# Reshaping a minibinder's interface with a DUF4404 protein

A glutamine stands out in the binding site of this target, a DUF4404 domain-containing protein from unclassified Deltaproteobacteria: both helices of the starting 84-residue minibinder reached it. Nearby lay a patch of leucines, and beyond that an arginine and an aspartate.

Target sequence: MKKKHLHKTIKELRAELEKTQPADDHVRDHIQRLLLEIDMLSGEAEDIPLHRYQQFLERLKESLQHFEASHLPLTLAVGRVIDALSNMGI

Starting binder: SMEELEAEDRQVTRNITGAQRSKRQLERKKRRTERESDPDSPEGQREIREAEEDIRQLEKIIRILERERRKIRREMREAARAAQ

Predicted structure:
């Protein structure tokens, strides 16, 4: 199921975010914000509104600007979540 | 502010360059595995598929970053016009 795949990619992203040592306060704030949004999505019932996923998608795209692309595992984990959301039509 | 936009442009440009470098490294790793592993090796084939998947993800990420850089540069042009 596409939602099961989404949850799997989100779990992987959470793990990469928790491993990351932020280079500065700006990166740290982005990581913390993503972690909070992941917790909200993980705790929700199956009726999460579409706009919540759209907001999460926009946050993920923004985070690519702030994360060092040389941190490959984190970058790829973000990309996989974006791809999973796209496959659900978001 | 123009200063903030210029900083954003520099950062997104660094990230595009970094992602392109990572993609080239994975492409080289994939080609090396193709040359050096037995075609029937499950481990070799798994490594090739994983590299291909990662390359595709980096291509998508580069497109996203390039789109964001175009937005930043458009805003810089608008800010420059407003200052004249």
């Amino acid at each position: 199921m596409k939602k099961k795949h989404l949850h799997k990619t989100i779990k992987e992203l959470r793990a990469e975010l928790e491993k990351t040592q932020p280079a500065d306060d700006h990166v740290r704030d982005h990581i913390q914000r993503l972690l909070l949004e992941i917790d909200m999505l993980s705790g929700e019932a199956e009726d999460i509104p579409l706009h919540r996923y759209q907001q999460f998608l926009e946050r993920l795209k923004e985070s690519l600007q702030h994360f060092e692309a040389s941190h490959l595992p984190l970058t790829l984990a973000v990309g996989r979540v974006i791809d999973a959301l796209s496959n659900m039509g978001i | 502010s123009m200063e903030e936009l210029e900083a954003e442009d520099r950062q997104v440009t660094r990230n595009i360059t970094g992602a392109q470098r990572s993609k080239r490294q994975l492409e080289r790793k994939k080609r090396r595995t193709e040359r050096e592993s037995d075609p029937d090796s499950p481990e070799g084939q798994r490594e090739i598929r994983e590299a291909e998947e990662d390359i595709r993800q980096l291509e998508k990420i580069i497109r996203i970053l390039e789109r964001e850089r175009r937005k930043i540069r458009r805003e810089m042009r608008e800010a420059a016009r407003a200052a004249q």

All structures here were predicted, and every binding outcome was computed from them rather than measured.

Binder helix 1 hydrogen-bonded to the target backbone around that glutamine, Q65. Helix 2 lay across target L64, L72 and L76 and formed salt bridges with R80 and D83. Each round tested a change against the working design, the best one up to that point.

## Round 1: L58I

L58I, in helix 2, was predicted to weaken binding. The leucine had rested against target L72 and L76, whereas isoleucine only grazed L72, T75 and L76, although binder L26 gained contact with L72. Isoleucine branches closer to the backbone, so shape probably mattered here.

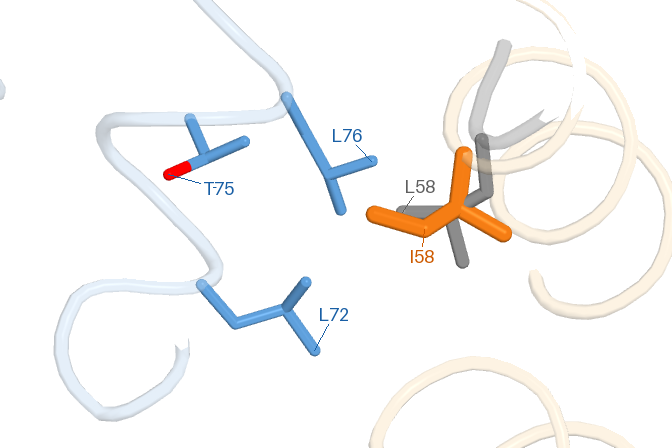
L58I, with the old side chain in gray, the new one in orange and target L72, T75 and L76 in blue. The close-ups each come from a single predicted structure, whose polar contacts are dashed; only those that persist from model to model count as bonds in the text.

## Round 2: N15M

N15M, in helix 1, gave a large predicted loss. Asparagine had hydrogen-bonded to the backbone of target L64, Q65 and F67, where a helix gives way to a loop. The variant could not be placed reliably, plausibly because methionine cannot supply those bonds.

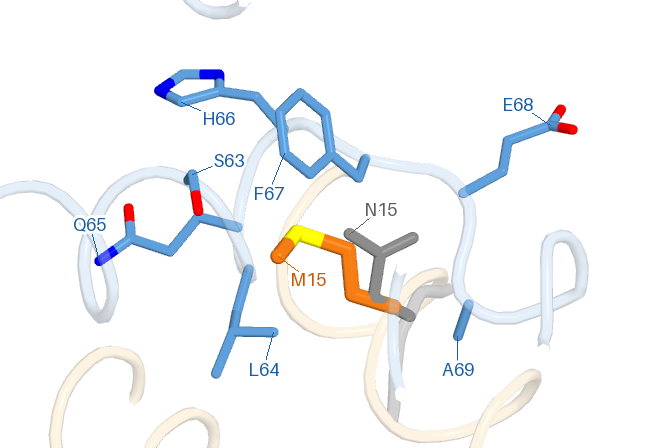
N15M laid onto the earlier design's pose, beside target L64, Q65 and F67.

## Round 3: I61Q

I61Q, in helix 2, was computed to be strongly unfavorable. Isoleucine had sat against target L64, T75 and G79, and with glutamine no dependable bound arrangement emerged. Burying a polar amide on this largely nonpolar surface was probably costly.

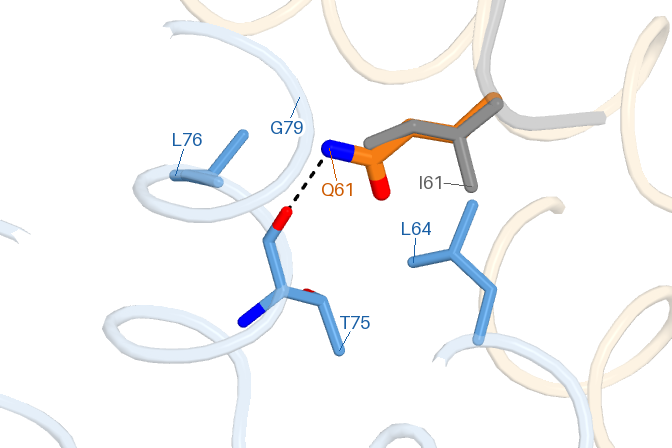
I61Q with target L64, T75, L76 and G79.

## Round 4: N15K

N15K was predicted to weaken binding greatly. Lysine lay against target Q65 and kept the backbone hydrogen bond to F67, but lost those to L64 and Q65. Binder L65 also lost contact with target Q65. A long, flexible amine seemed a poor substitute for a compact amide.

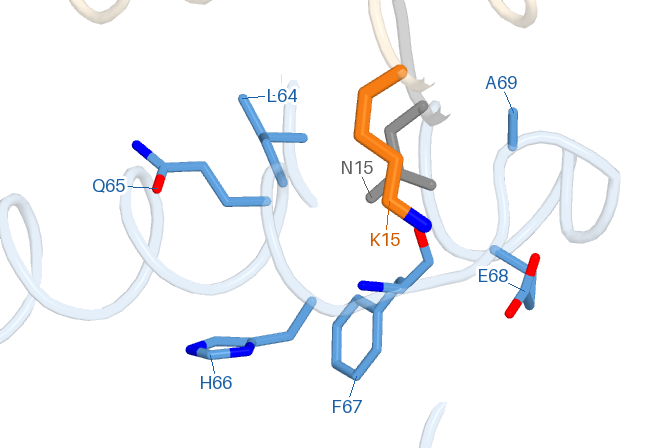
N15K beside target residues L64 through A69.

## Round 5: D54M

D54M, in helix 2, brought a predicted loss. Methionine preserved the packing against target L76 but gave up the salt bridge to R80, suggesting that aspartate's charge was useful here.

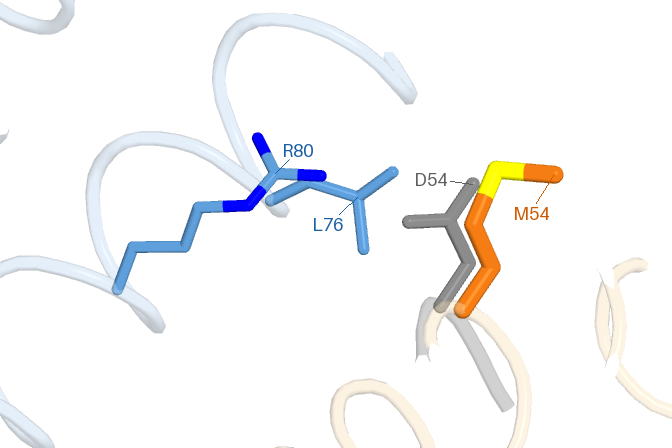
D54M with target L76 and R80.

## Round 6: L65K

L65K, in helix 2, was computed to be highly unfavorable. Leucine's packing against target L64 and Q65 gave way to a hydrogen bond with the L64 backbone. Binder N15 lost its own bond to that backbone, while binder I61 gained contact with target L76. The new contacts apparently could not repay those lost.

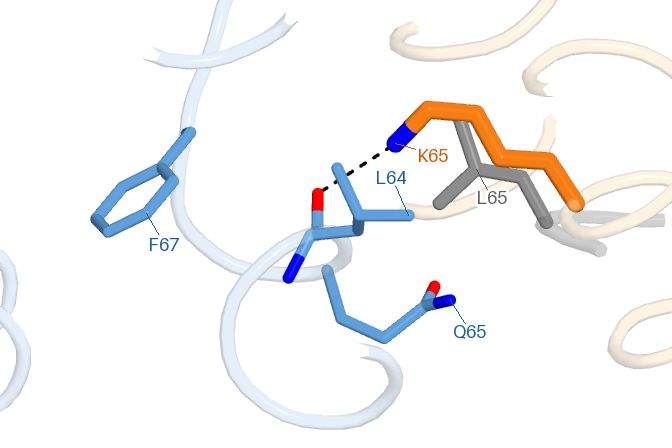
L65K near target L64, Q65 and F67.

## Round 7: E53W

A large predicted loss followed E53W, in helix 2. The glutamate had made no consistent contact with the target, yet the tryptophan variant had no reliable docked position. The contacts do not explain this result.

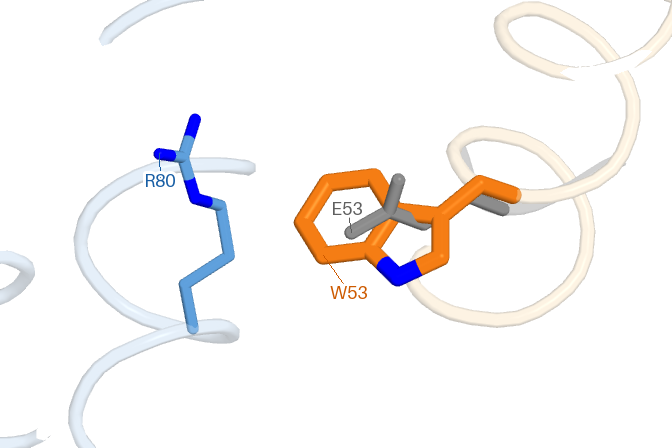
E53W with target R80.

## Round 8: I61V

I61V left predicted binding about the same and was not kept. Valine still met target L64 and T75 but no longer reached G79. Set beside I61Q, this suggested that nonpolar character mattered more here than full length.

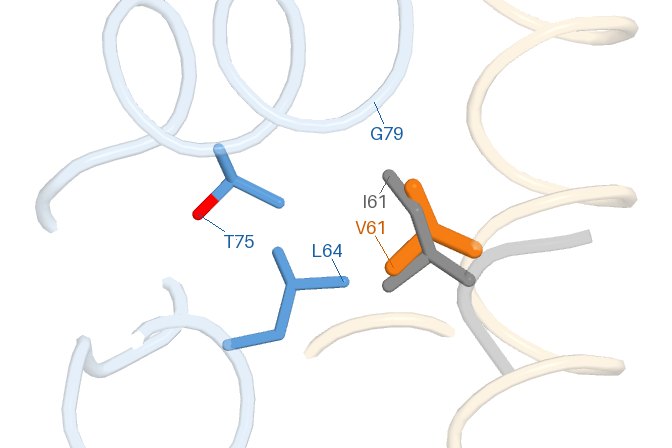
I61V beside target L64, T75 and G79.

## Round 9: S22T

S22T, in helix 1, was computed to be unfavorable. Serine and threonine both rested against target L72, so the contacts offer no clear cause, though the added methyl group may have fitted awkwardly.

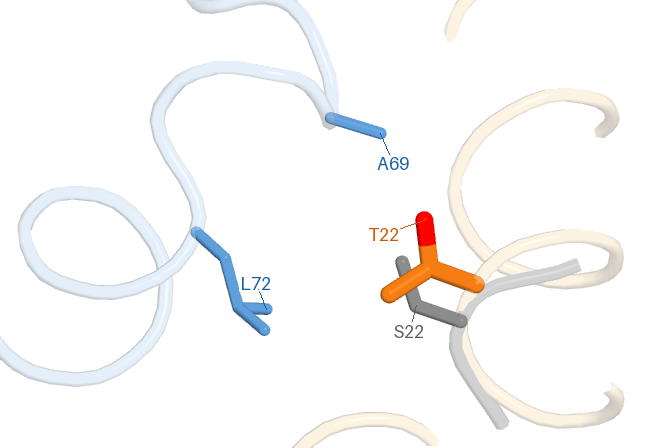
S22T with target A69 and L72.

## Round 10: L65E

L65E was predicted to weaken binding sharply. Where leucine had packed against target L64 and Q65, glutamate left the binder's placement uncertain. Both charges had now fared badly, pointing to a need for a hydrophobic side chain.

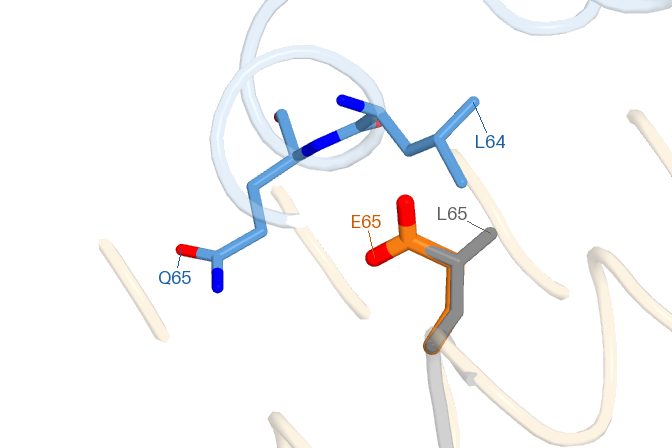
L65E superimposed on the earlier design's pose, with target L64 and Q65.

## Round 11: E68Q

E68Q, in binder helix 2, was predicted to strengthen binding. Glutamate had packed against and hydrogen-bonded to target Q65. Glutamine kept the packing but bonded to the backbone of target K61 instead. Unlike a carboxylate, an amide can donate a hydrogen bond to a backbone carbonyl, which may explain the gain. E68Q entered the working design.

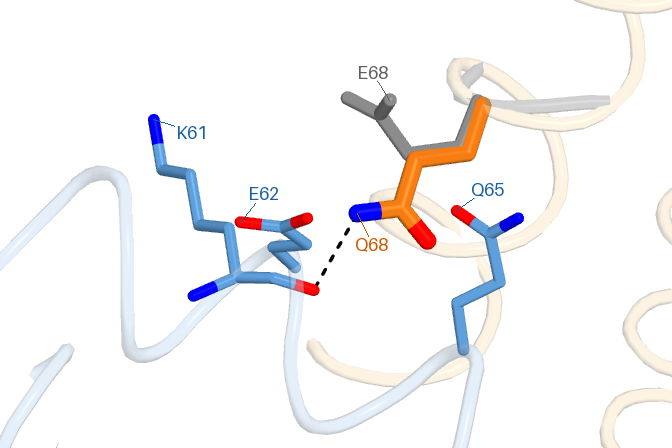
Binder E68Q with target K61, E62 and Q65.

## Round 12: A83S

A83S, near the end of binder helix 2, was computed to be neutral and was set aside. Neither residue had a lasting contact with the target.

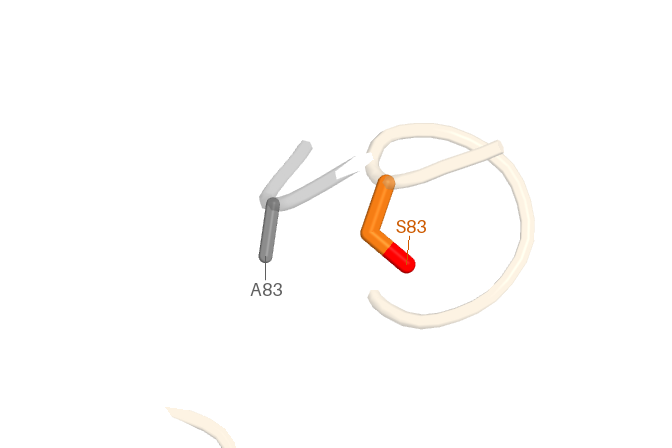
A83S, with no target residue near enough to draw.

## Round 13: K60H

K60H, in helix 2, produced a predicted loss. Lysine had formed a salt bridge with target D83, while histidine merely brushed I82 and D83. Being shorter and mostly uncharged, it probably could not sustain the pairing.

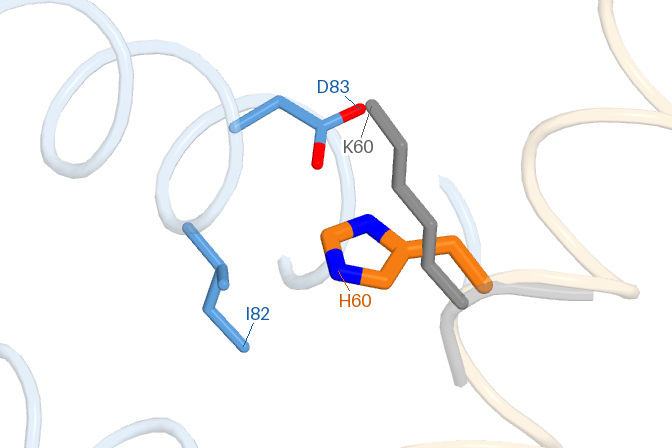
K60H beside target I82 and D83.

## Round 14: N15M

N15M, now tried alongside Q68, was again computed to be strongly unfavorable. This time methionine settled against target E68, without asparagine's backbone bonds to L64, Q65 and F67. That packing appeared to be little compensation.

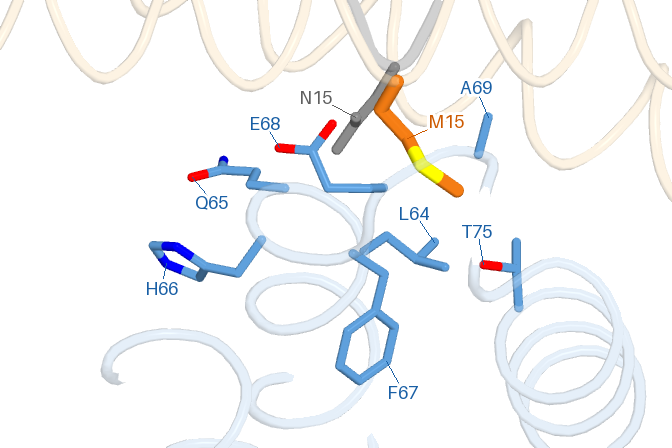
N15M with target residues L64 through A69 and T75.

## Round 15: Q57I

Q57I, in helix 2, gave a predicted gain. Glutamine had leaned on target R80 and hydrogen-bonded to its backbone, whereas isoleucine packed across L76, G79, R80 and D83. Binder R56 gained a salt bridge with target D83, although binder E53 also came near that like-charged residue. Broader packing and the new bridge probably outweighed the repulsion and the lost bond. Q57I joined E68Q in the working design.

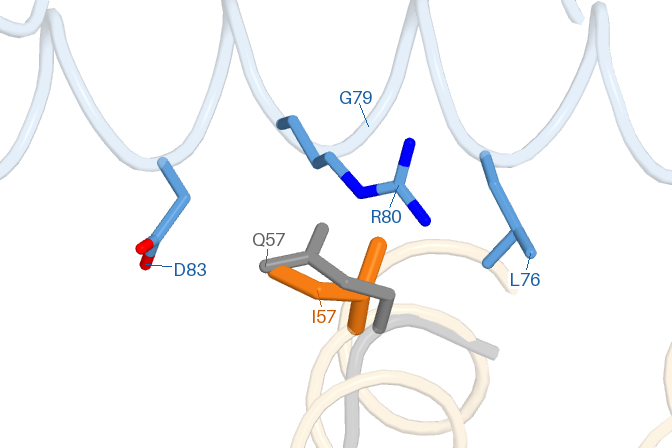
Q57I with target L76, G79, R80 and D83.

## Round 16: N15Y

N15Y was predicted to weaken binding. Asparagine had touched target A69 besides making its backbone bonds. Tyrosine lost those bonds but packed against target F67, E68, A69 and T75 and hydrogen-bonded to T75, while binder Q68 lost its packing on target Q65. The ring's contacts may explain why the loss was milder than with methionine or lysine.

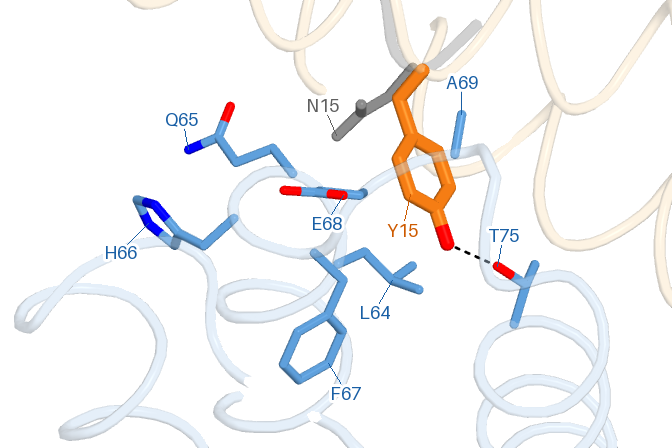
N15Y among target residues including F67, E68, A69 and T75.

## Round 17: A19Y

Predicted binding was essentially unchanged by A19Y, in helix 1. Alanine had only skimmed target A69, while tyrosine packed against A69 and T75 and hydrogen-bonded to T75. Why these additions brought no benefit is unclear, and the change was not kept.

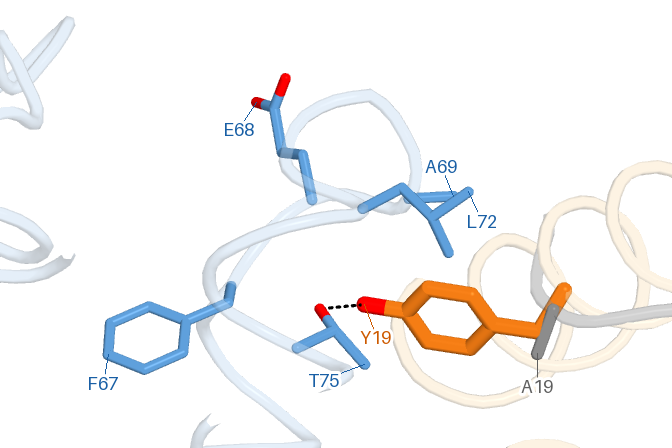
A19Y near target A69, L72 and T75.

## Round 18: E3R

E3R, early in helix 1, was computed to be neutral and was not adopted. Neither side chain engaged the target steadily. Elsewhere, binder R67 approached the like-charged target K61 and binder Q68 lost its packing on target Q65, at no evident cost.

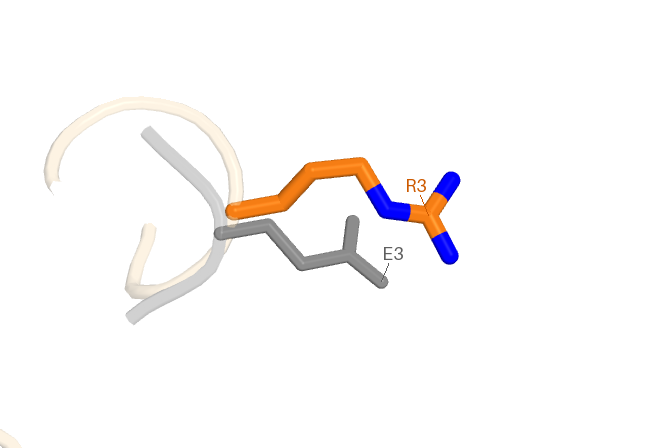
E3R, with no target residue close enough to show.

## What this target wants from a binder

The best design carried Q57I/E68Q, with a confidently modelled interface and a large predicted gain over the start.

Final binder: SMEELEAEDRQVTRNITGAQRSKRQLERKKRRTERESDPDSPEGQREIREAEEDIRILEKIIRILERQRRKIRREMREAARAAQ

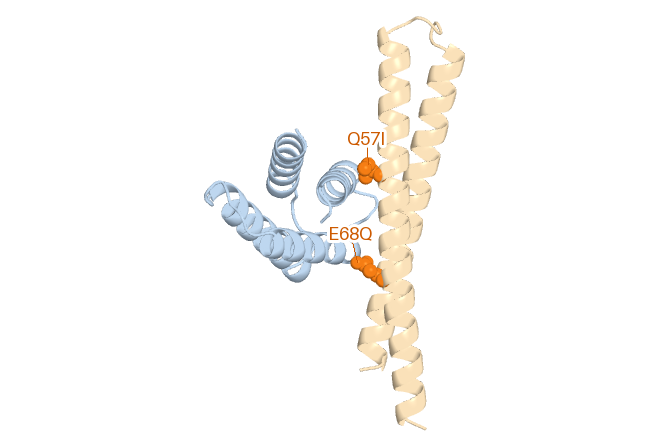
The final complex, with the target in pale blue, the binder in pale orange and the changed side chains I57 and Q68 as orange spheres.

The predictions favor a hydrophobic face on binder helix 2, formed by I57, L58, I61, the untested I64, and L65, covering target L64, L72, L76 and their neighbors. Position 57 did better with isoleucine than glutamine, position 58 preferred leucine to isoleucine, and position 61 tolerated valine.

Around that face, they favor amides that reach the target backbone: binder N15 at target L64, Q65 and F67, and binder Q68 at target K61. They also favor complementary charges, with binder D54 facing target R80, and binder K60 and R56 facing target D83.

They argue against replacing binder N15, placing a polar residue at 61 or a charge at 65, removing the salt bridges at 54 and 60, and introducing threonine at 22 or tryptophan at 53. Extra contacts alone, as with tyrosine at 15 or 19, did not ensure a predicted gain.